# A nanobody for a DUF4286 protein from Barnesiella

The target is a DUF4286 domain-containing protein from Barnesiella.

Target sequence: MIIFNTTYHADNARKDEFIDWLKESYIPTVVEHGLLREPQLTRIFADNEDEGTSLSLQFKSPDTESLERWHEECGEALLAEMQKRFGDQVLGFSTLLEVIDL

Starting nanobody, numbered sequentially along the chain: QVQLVESGGALVQPGGSLRLSCAASGFTSPIQLVRWYRQAPGKEREWVAGMDVPVGLTSYEDSVKGRFTISRDDARNTVYLQMNSLKPEDTAVYYCNVYAGRQYWGQGTQVTVSS

Predicted complex (target, then binder):
């Protein structure tokens, strides 16, 4: 079980619009596709919030192969739309986390 | 100090190919995101292609998908944009952009597609 975490940095002027688009378009599209599940969207606390807003969006993936397939079938198109809408006012990069049972 | 140096821009005929290079040096933070942008005369700068470096995922603007390929040579710390089947509308200054804790921009390289 892998967590696909993407950290976003958004200009404060576009932050609310970006969060709305994630909630209304991005996340529903990913969930409907079905390979990535259990979305969690969080705001990252930072000392310099006047310079921008940092967010974490996480999904669960069964494995890295499923994530690669999701990207090809769904994710690349969504990322291209994000870049078209928000340009350089939103940046995102990802980290893969392996779930370790407690 | 951080430097991004683009090269490879040229005049080429429609249908031709070019490979742009972006040599990155002086970074003390990990490179997390690499992108190419372009700006045609009188237009706003637009995103062309990107790579989410930690996961190795690439993405492209619709009009270049299938024709352009972003890649990275980790050993040389260099990013490439392979541009095939070039069209007159691809004429622009191409900029390398890197996120490594903050954004960095290169100086740009001119691509001209003309018969």
């Amino acid at each position: 079980m892998i967590i696909f975490n993407t950290t976003y940095h958004a200009d404060n002027a576009r932050k609310d619009e970006f969060i709305d688009w994630l909630k209304e378009s991005y996340i529903p599209t990913v969930v409907e596709h079905g390979l990535l599940r259990e979305p969690q969207l969080t705001r990252i606390f930072a000392d310099n919030e006047d310079e921008g807003t940092s967010l974490s969006l996480q999904f669960k993936s069964p494995d890295t192969e499923s994530l690669e397939r999701w990207h090809e079938e769904c994710g690349e198109a969504l990322l291209a739309e994000m870049q078209k809408r928000f340009g350089d006012q939103v940046l995102g990069f990802s980290t893969l986390l392996e779930v370790i049972d407690l | 100090q951080v430097q991004l140096v683009e090269s490879g821009g040229a005049l080429v005929q429609p249908g031709g190919s070019l490979r742009l290079s972006c040599a990155a040096s002086g970074f003390t933070s990990p490179i997390q995101l690499v992108r190419w942008y372009r700006q045609a005369p009188g237009k706003e700068r637009e995103w062309v292609a990107g790579m989410d470096v930690p996961v190795g995922l690439t993405s492209y603007e619709d009009s270049v998908k299938g024709r352009f390929t972003i890649s990275r040579d980790d050993a040389r710390n260099t990013v490439y944009l392979q541009m095939n089947s070039l069209k007159p509308e691809d004429t622009a200054v191409y900029y390398c952009n890197v996120y490594a804790g903050r954004q960095y921009w290169g100086q740009g390289t001119q691509v001209t597609v003309s018969s």

All structures and binding outcomes here come from computation, and none is measured.

## CDR2 and CDR1 at the target's F93

Does D52->N in the binder's CDR2 sacrifice binding strength? Yes, predicted strength falls sharply. D52 rests against the target's F93 and S94, hydrogen bonding to both the backbone and side chain of S94. With asparagine, no reliable bound structure emerges. The two residues are similar in shape, so aspartate's charge or its pair of acceptor oxygens probably matters.

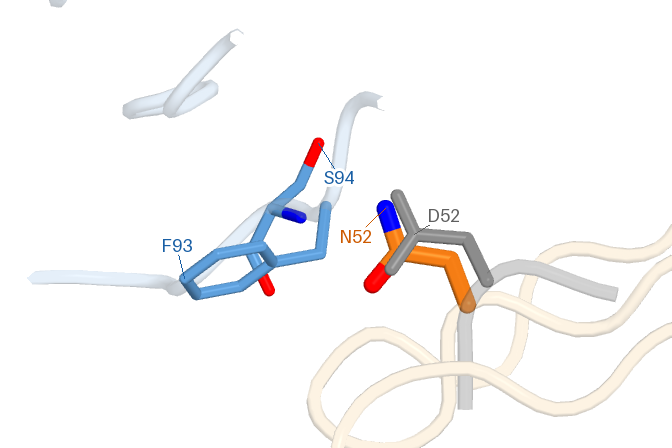
D52->N beside the target's F93 and S94, with the old side chain gray, the new one orange and target residues blue. Throughout, dashed lines are the polar contacts of just the one model drawn; only those that persist from model to model count as bonds in the text.

Which way does binding move with Q32->G in CDR1? The prediction shows no real shift. Glutamine lies against the target's F93, whereas glycine only grazes it. Losing the side chain costs so little that glutamine seems to add little here. The starting design remains the current lead.

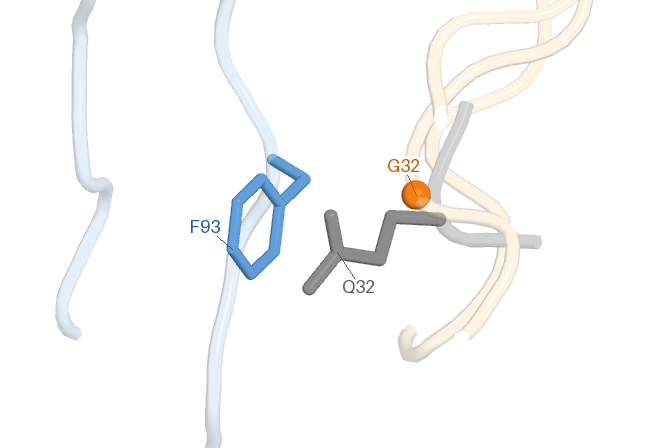
Q32->G next to the target's F93.

## CDR2 along the helices

What is S59->F likely to do to binding? Likely enhance it. The binder's serine touches E76 and L79 on a target helix, while phenylalanine contacts L79 and Q83. The binder's Y60 loses a backbone hydrogen bond to the target's E76, but covering a leucine with a broad nonpolar ring plausibly outweighs that. F59 joins the current lead.

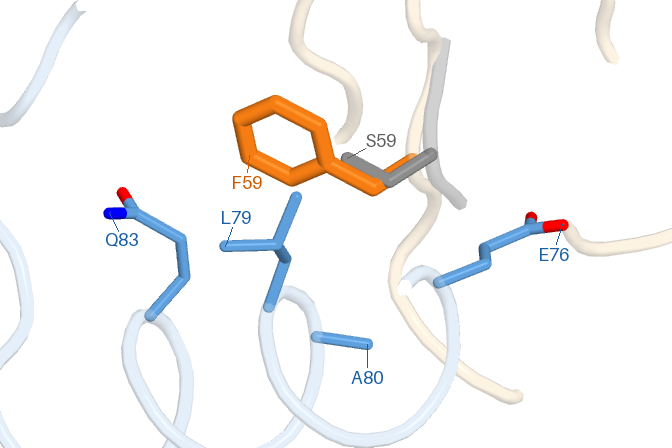
S59->F among the target's E76, L79, A80 and Q83.

Will the target be bound less tightly after L57->K? Yes, far less tightly, according to the prediction. The binder's L57 sits against the target's helical H71, and the lysine candidate has no convincing pose from which to read new contacts. One possible reason is the cost of bringing a charge into a spot that suits a nonpolar group.

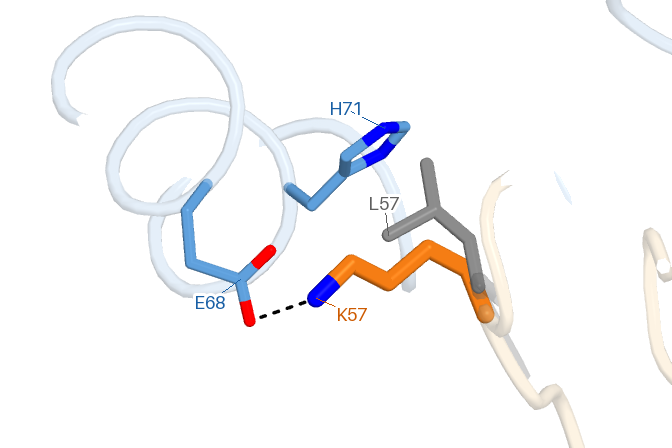
L57->K near the target's E68 and H71.

## The strand from L91 to S94

Would you expect P54->V in CDR2 to help the binder engage the target? No, it should hinder engagement. Proline just brushes the target's S94, and valine presses against it more fully. The binder's V55 and L57 gain contacts with the target's F4 and L79, while at the target's D88 a hydrogen bond from binder Y37 replaces a salt bridge from binder R45. Added contact does not pay off, perhaps because proline helps shape the loop.

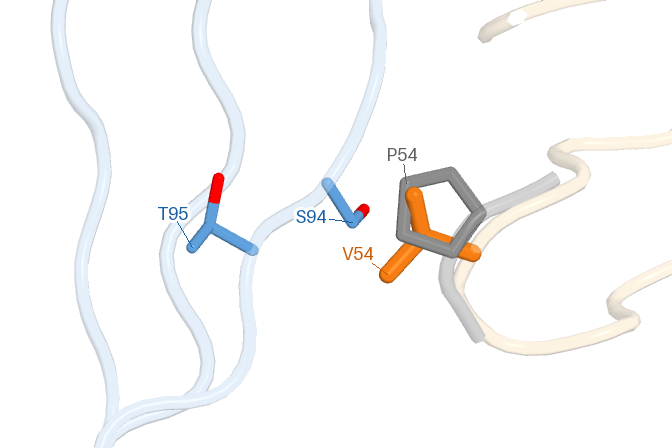
P54->V beside the target's S94 and T95.

Does Q32->M undermine what the current lead already does well? No, it is predicted to build on it. Both binder side chains lie against the target's F93, but methionine offers that ring a flexible, sulfur-containing, nonpolar surface in place of an amide. A better chemical match would explain why methionine helps while glutamine does no better than glycine. M32 is carried forward.

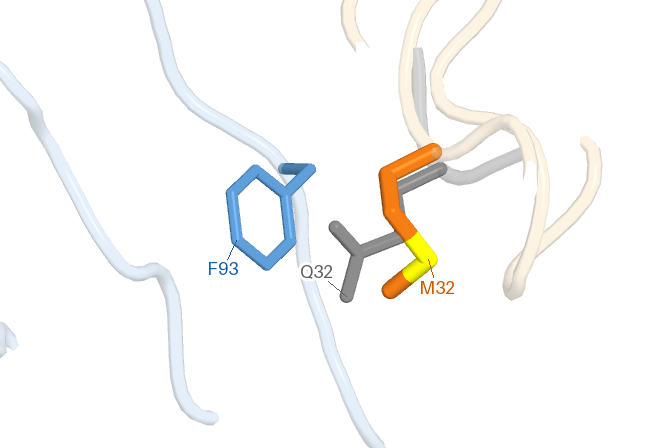
Q32->M next to the target's F93.

Does L33->F in CDR1 cost binding strength? Yes, the modelled binding weakens. Leucine meets the target's L91, whereas phenylalanine lands on G92 instead. The binder's R35 and Y37 pick up hydrogen bonds to the target backbone at G87 and D88, respectively, yet these apparently cannot make up for giving up the leucine pairing.

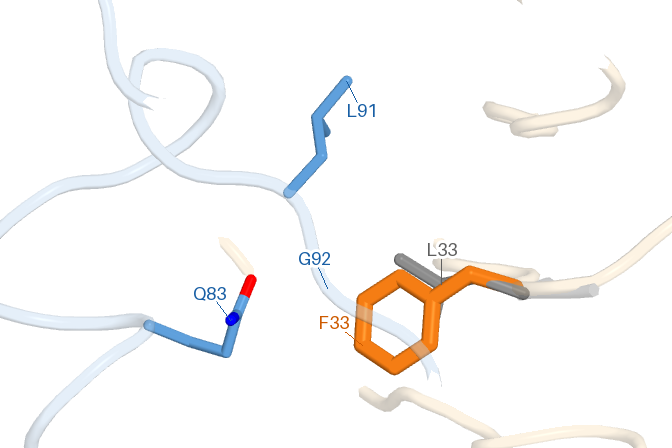
L33->F near the target's Q83, L91 and G92.

In which direction does P54->I push binding? Steeply downward, in the prediction. Like valine, isoleucine leans on the target's S94 more than proline does, and the binder's Q103 and W105 lose their contacts with the target's D88. Both branched replacements fare poorly, the larger more so, suggesting that this position needs proline's constrained backbone or has little spare room.

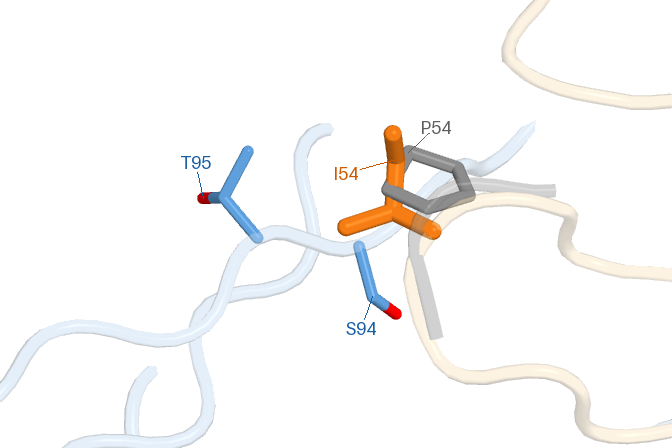
P54->I beside the target's S94 and T95.

## Helix and strand contacts around L79 and G92

What is F59->Y likely to do to binding? Likely diminish it. The binder's ring still contacts the target's L79 and Q83, but the added hydroxyl gains no hydrogen bond to the target. The binder's Q103 also loses its bond to the backbone of the target's D88. An unpartnered polar group may be the problem, so the current lead keeps F59.

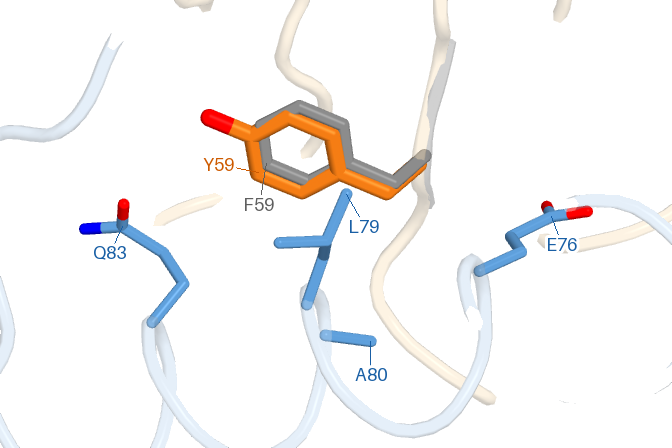
F59->Y among the target's E76, L79, A80 and Q83.

Will D52->S loosen the hold on the target? Yes, the computed hold is much weaker, and no dependable pose is found. Serine can form hydrogen bonds, but it is shorter than aspartate and uncharged. It probably cannot reproduce the binder's two-point grip on the target's S94.

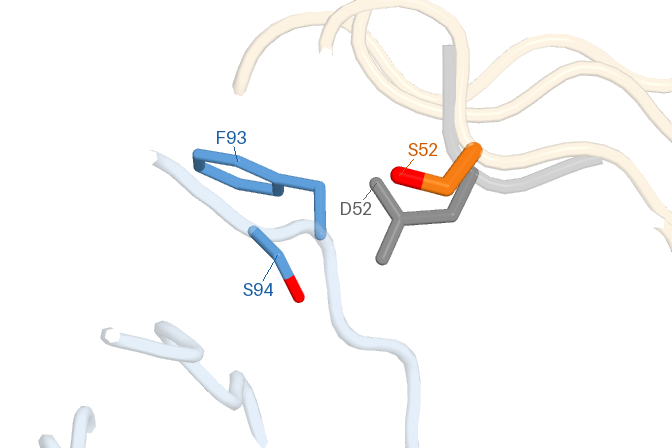
D52->S, with the candidate laid onto the earlier design's pose, beside the target's F93 and S94.

Would you expect L33->I to help engagement? No, predicted engagement seems unaffected. Isoleucine keeps the contact with the target's L91 and extends to G92 and F93, while the binder's W105 comes away from the target's D88. Alongside the phenylalanine result, this suggests that staying on L91 matters more than touching extra residues. L33 stays.

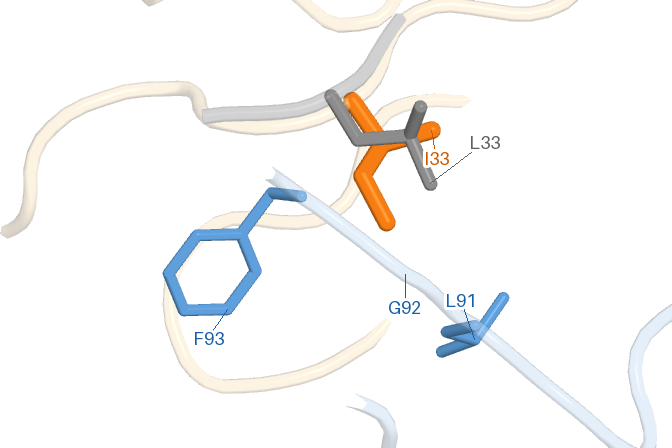
L33->I against the target's L91, G92 and F93.

Does F59->L undermine the current lead? Yes, the prediction says it does. Leucine touches the target's L79 and A80 but leaves Q83. The binder's R35 and Y37 gain interactions with the target's D88, but three contacts disappear: binder W47 with target A80, binder T58 with target H71, and binder Y99 with target L91. Being nonpolar seems insufficient at position 59 without the ring's size and flat shape.

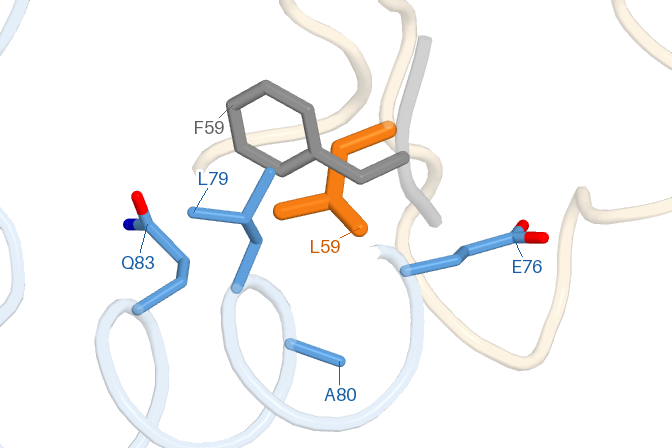
F59->L among the target's E76, L79, A80 and Q83.

## CDR3 and CDR2 across the binding face

Does Q103->K in CDR3 sacrifice binding strength? No, predicted strength is preserved. Both binder residues lie against the target's L91 and hydrogen bond to the backbone of its D88. The new positive charge forms no salt bridge with that aspartate, so lysine appears simply to do glutamine's job. The current lead is unchanged.

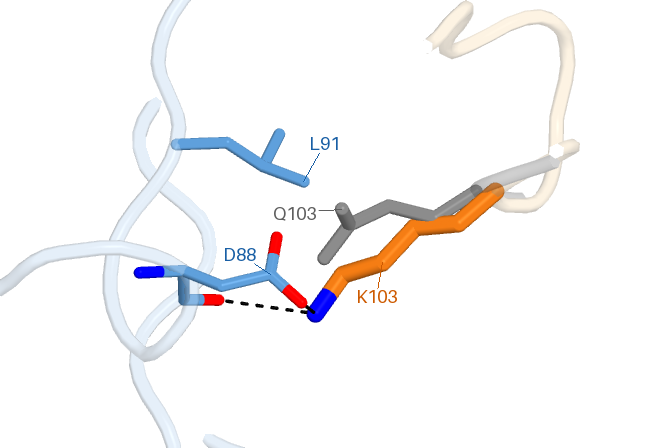
Q103->K near the target's D88 and L91.

Which way does D52->N move binding now that the binder carries M32 and F59? Strongly downward, the prediction indicates. This time there is a pose to inspect. Asparagine still touches the target's F93 and S94 and keeps the bond to the S94 backbone, but loses the other hydrogen bond to S94.

The binder's V55 gains the target's T95, while binder L33 leaves target L91, and binder Q103 and W105 leave target D88. Aspartate's double bonding to S94 may therefore help position the wider interface.

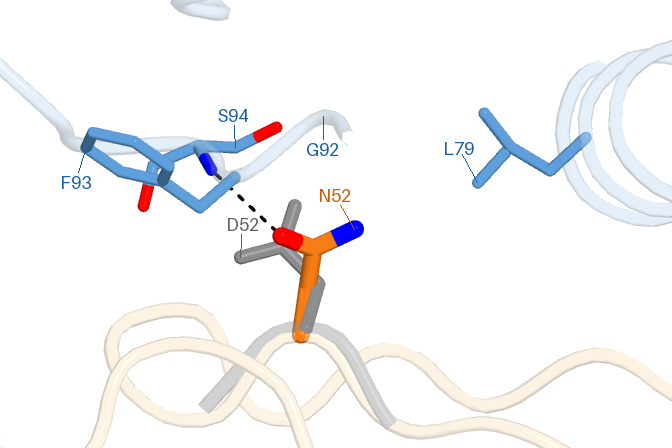
D52->N among the target's L79, G92, F93 and S94.

What is L57->F likely to do to binding? Likely strengthen it. Where leucine meets only the target's H71, phenylalanine reaches F4, L67, E68, W70 and H71. The binder's Q103 and W105 lose touch with the target's D88, but the ring seems to repay that by filling a largely aromatic and nonpolar pocket. Such a pocket would also account for lysine's poor showing. F57 enters the current lead.

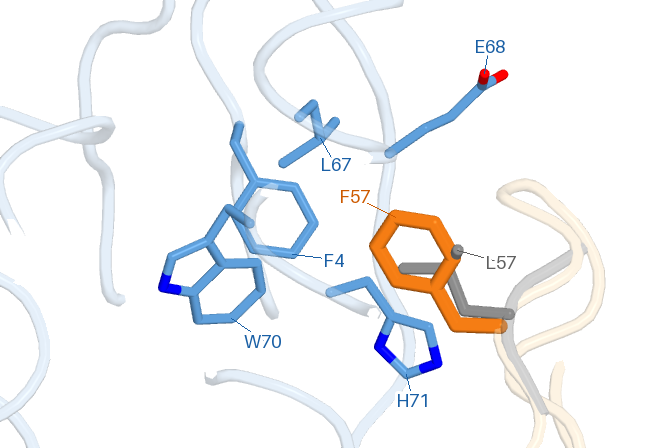
L57->F among the target's F4, L67, E68, W70 and H71.

Will the target be held less tightly after F59->K? Yes, much less tightly in the model. Lysine still lies along the target's L79 and Q83 and even hydrogen bonds to Q83. Elsewhere, binder R35 gains a salt bridge to target D88, binder L33 slips from target L91 to G92 and F93, and binder F57 loses target E68. The new polar links probably cannot compensate for replacing a broad ring with a thin, charged chain.

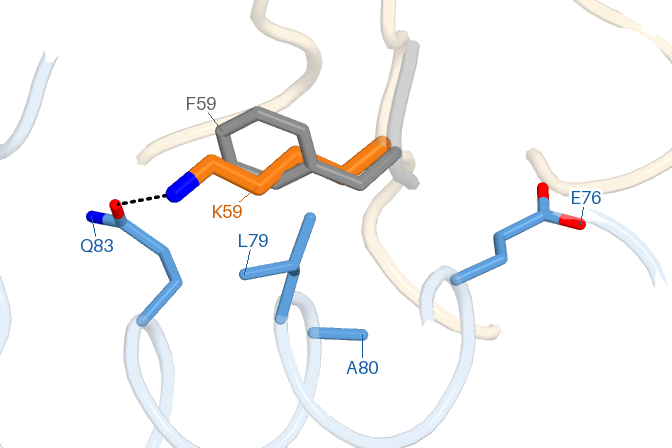
F59->K among the target's E76, L79, A80 and Q83.

## Around L91, H9 and the L79 helix

Would you expect Q103->I to help the binder engage the target? Yes, it should help. In the current lead, glutamine contacts the target's L91 but no longer bonds to its D88. Isoleucine keeps the L91 contact with a fully nonpolar side chain, plausibly a better match than glutamine or lysine.

The binder's R35 also gains a salt bridge, and its Y37 a hydrogen bond, to the target's D88, while binder F57 leaves target E68. Those D88 links appear in weaker candidates too, so they alone are unlikely to explain the gain. I103 is kept.

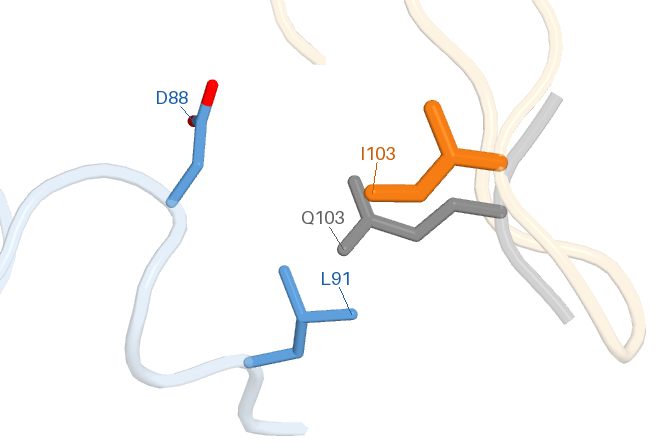
Q103->I near the target's D88 and L91.

Does Y99->F in CDR3 undermine the current lead? No, it is predicted to keep pace. Either ring sits against the target's H9, L91 and F93. The binder's tyrosine hydrogen bonds to H9 in the starting design but not in the current lead, so removing its hydroxyl seems to give up little. Y99 stays.

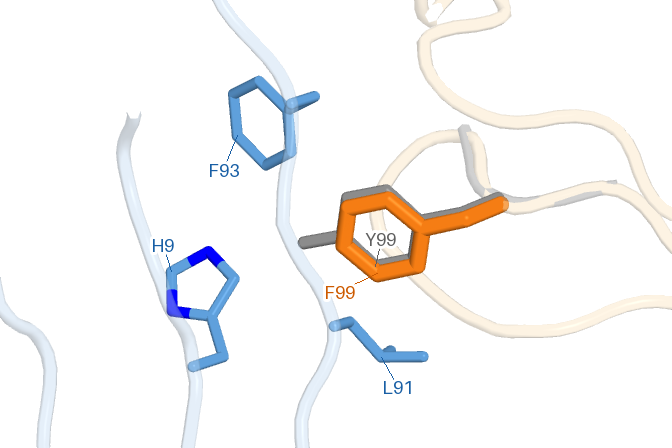
Y99->F against the target's H9, L91 and F93.

Does the reversal F59->S sacrifice binding strength? Yes, predicted strength drops a long way. The binder's phenylalanine now covers the target's L79, A80 and Q83, while serine only skims E76, L79 and A80. The other accepted changes apparently cannot stand in for this ring, and F59 remains.

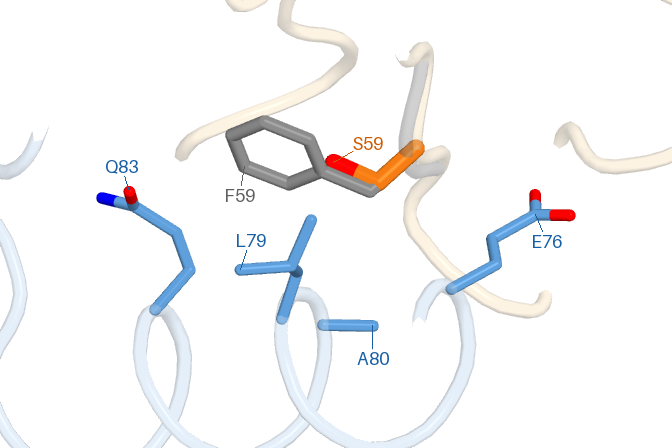
F59->S among the target's E76, L79, A80 and Q83.

## The assembled interface

The best design carries Q32->M, L57->F, S59->F and Q103->I. It is predicted to bind far better than the starting nanobody, with a confidently modelled interface.

Final sequence: QVQLVESGGALVQPGGSLRLSCAASGFTSPIMLVRWYRQAPGKEREWVAGMDVPVGFTFYEDSVKGRFTISRDDARNTVYLQMNSLKPEDTAVYYCNVYAGRIYWGQGTQVTVSS

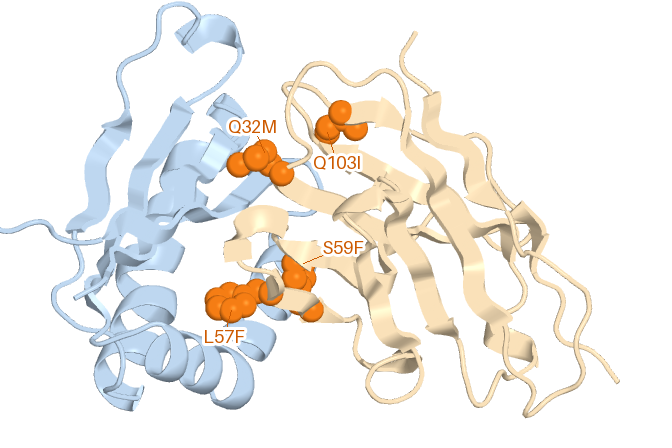
The whole final complex, with the target pale blue, the binder pale orange and side chains that differ from the start as orange spheres.

## What this target wants from a binder

The predictions favor a precise polar anchor surrounded by nonpolar packing. The anchor is the binder's D52, bonded twice to the target's S94. Nearby, proline is preferred at binder position 54.

On the target's helices, they favor two phenylalanines: binder F57 in the pocket formed by F4, L67, W70 and H71, and binder F59 across L79, A80 and Q83. Around the target's L91 and F93, they favor methionine at binder position 32, leucine or isoleucine at 33, tyrosine or phenylalanine at 99, and isoleucine at 103.

The final model also pairs binder R35, D62 and K65 with target D88, K84 and E76, respectively, though no candidate changes those binder residues to test their worth.

The changes to avoid, going by the predictions, are asparagine or serine at binder position 52, valine or isoleucine at 54, phenylalanine at 33 and lysine at 57. Position 59 is especially selective, with serine, lysine, leucine and even tyrosine all falling short of phenylalanine.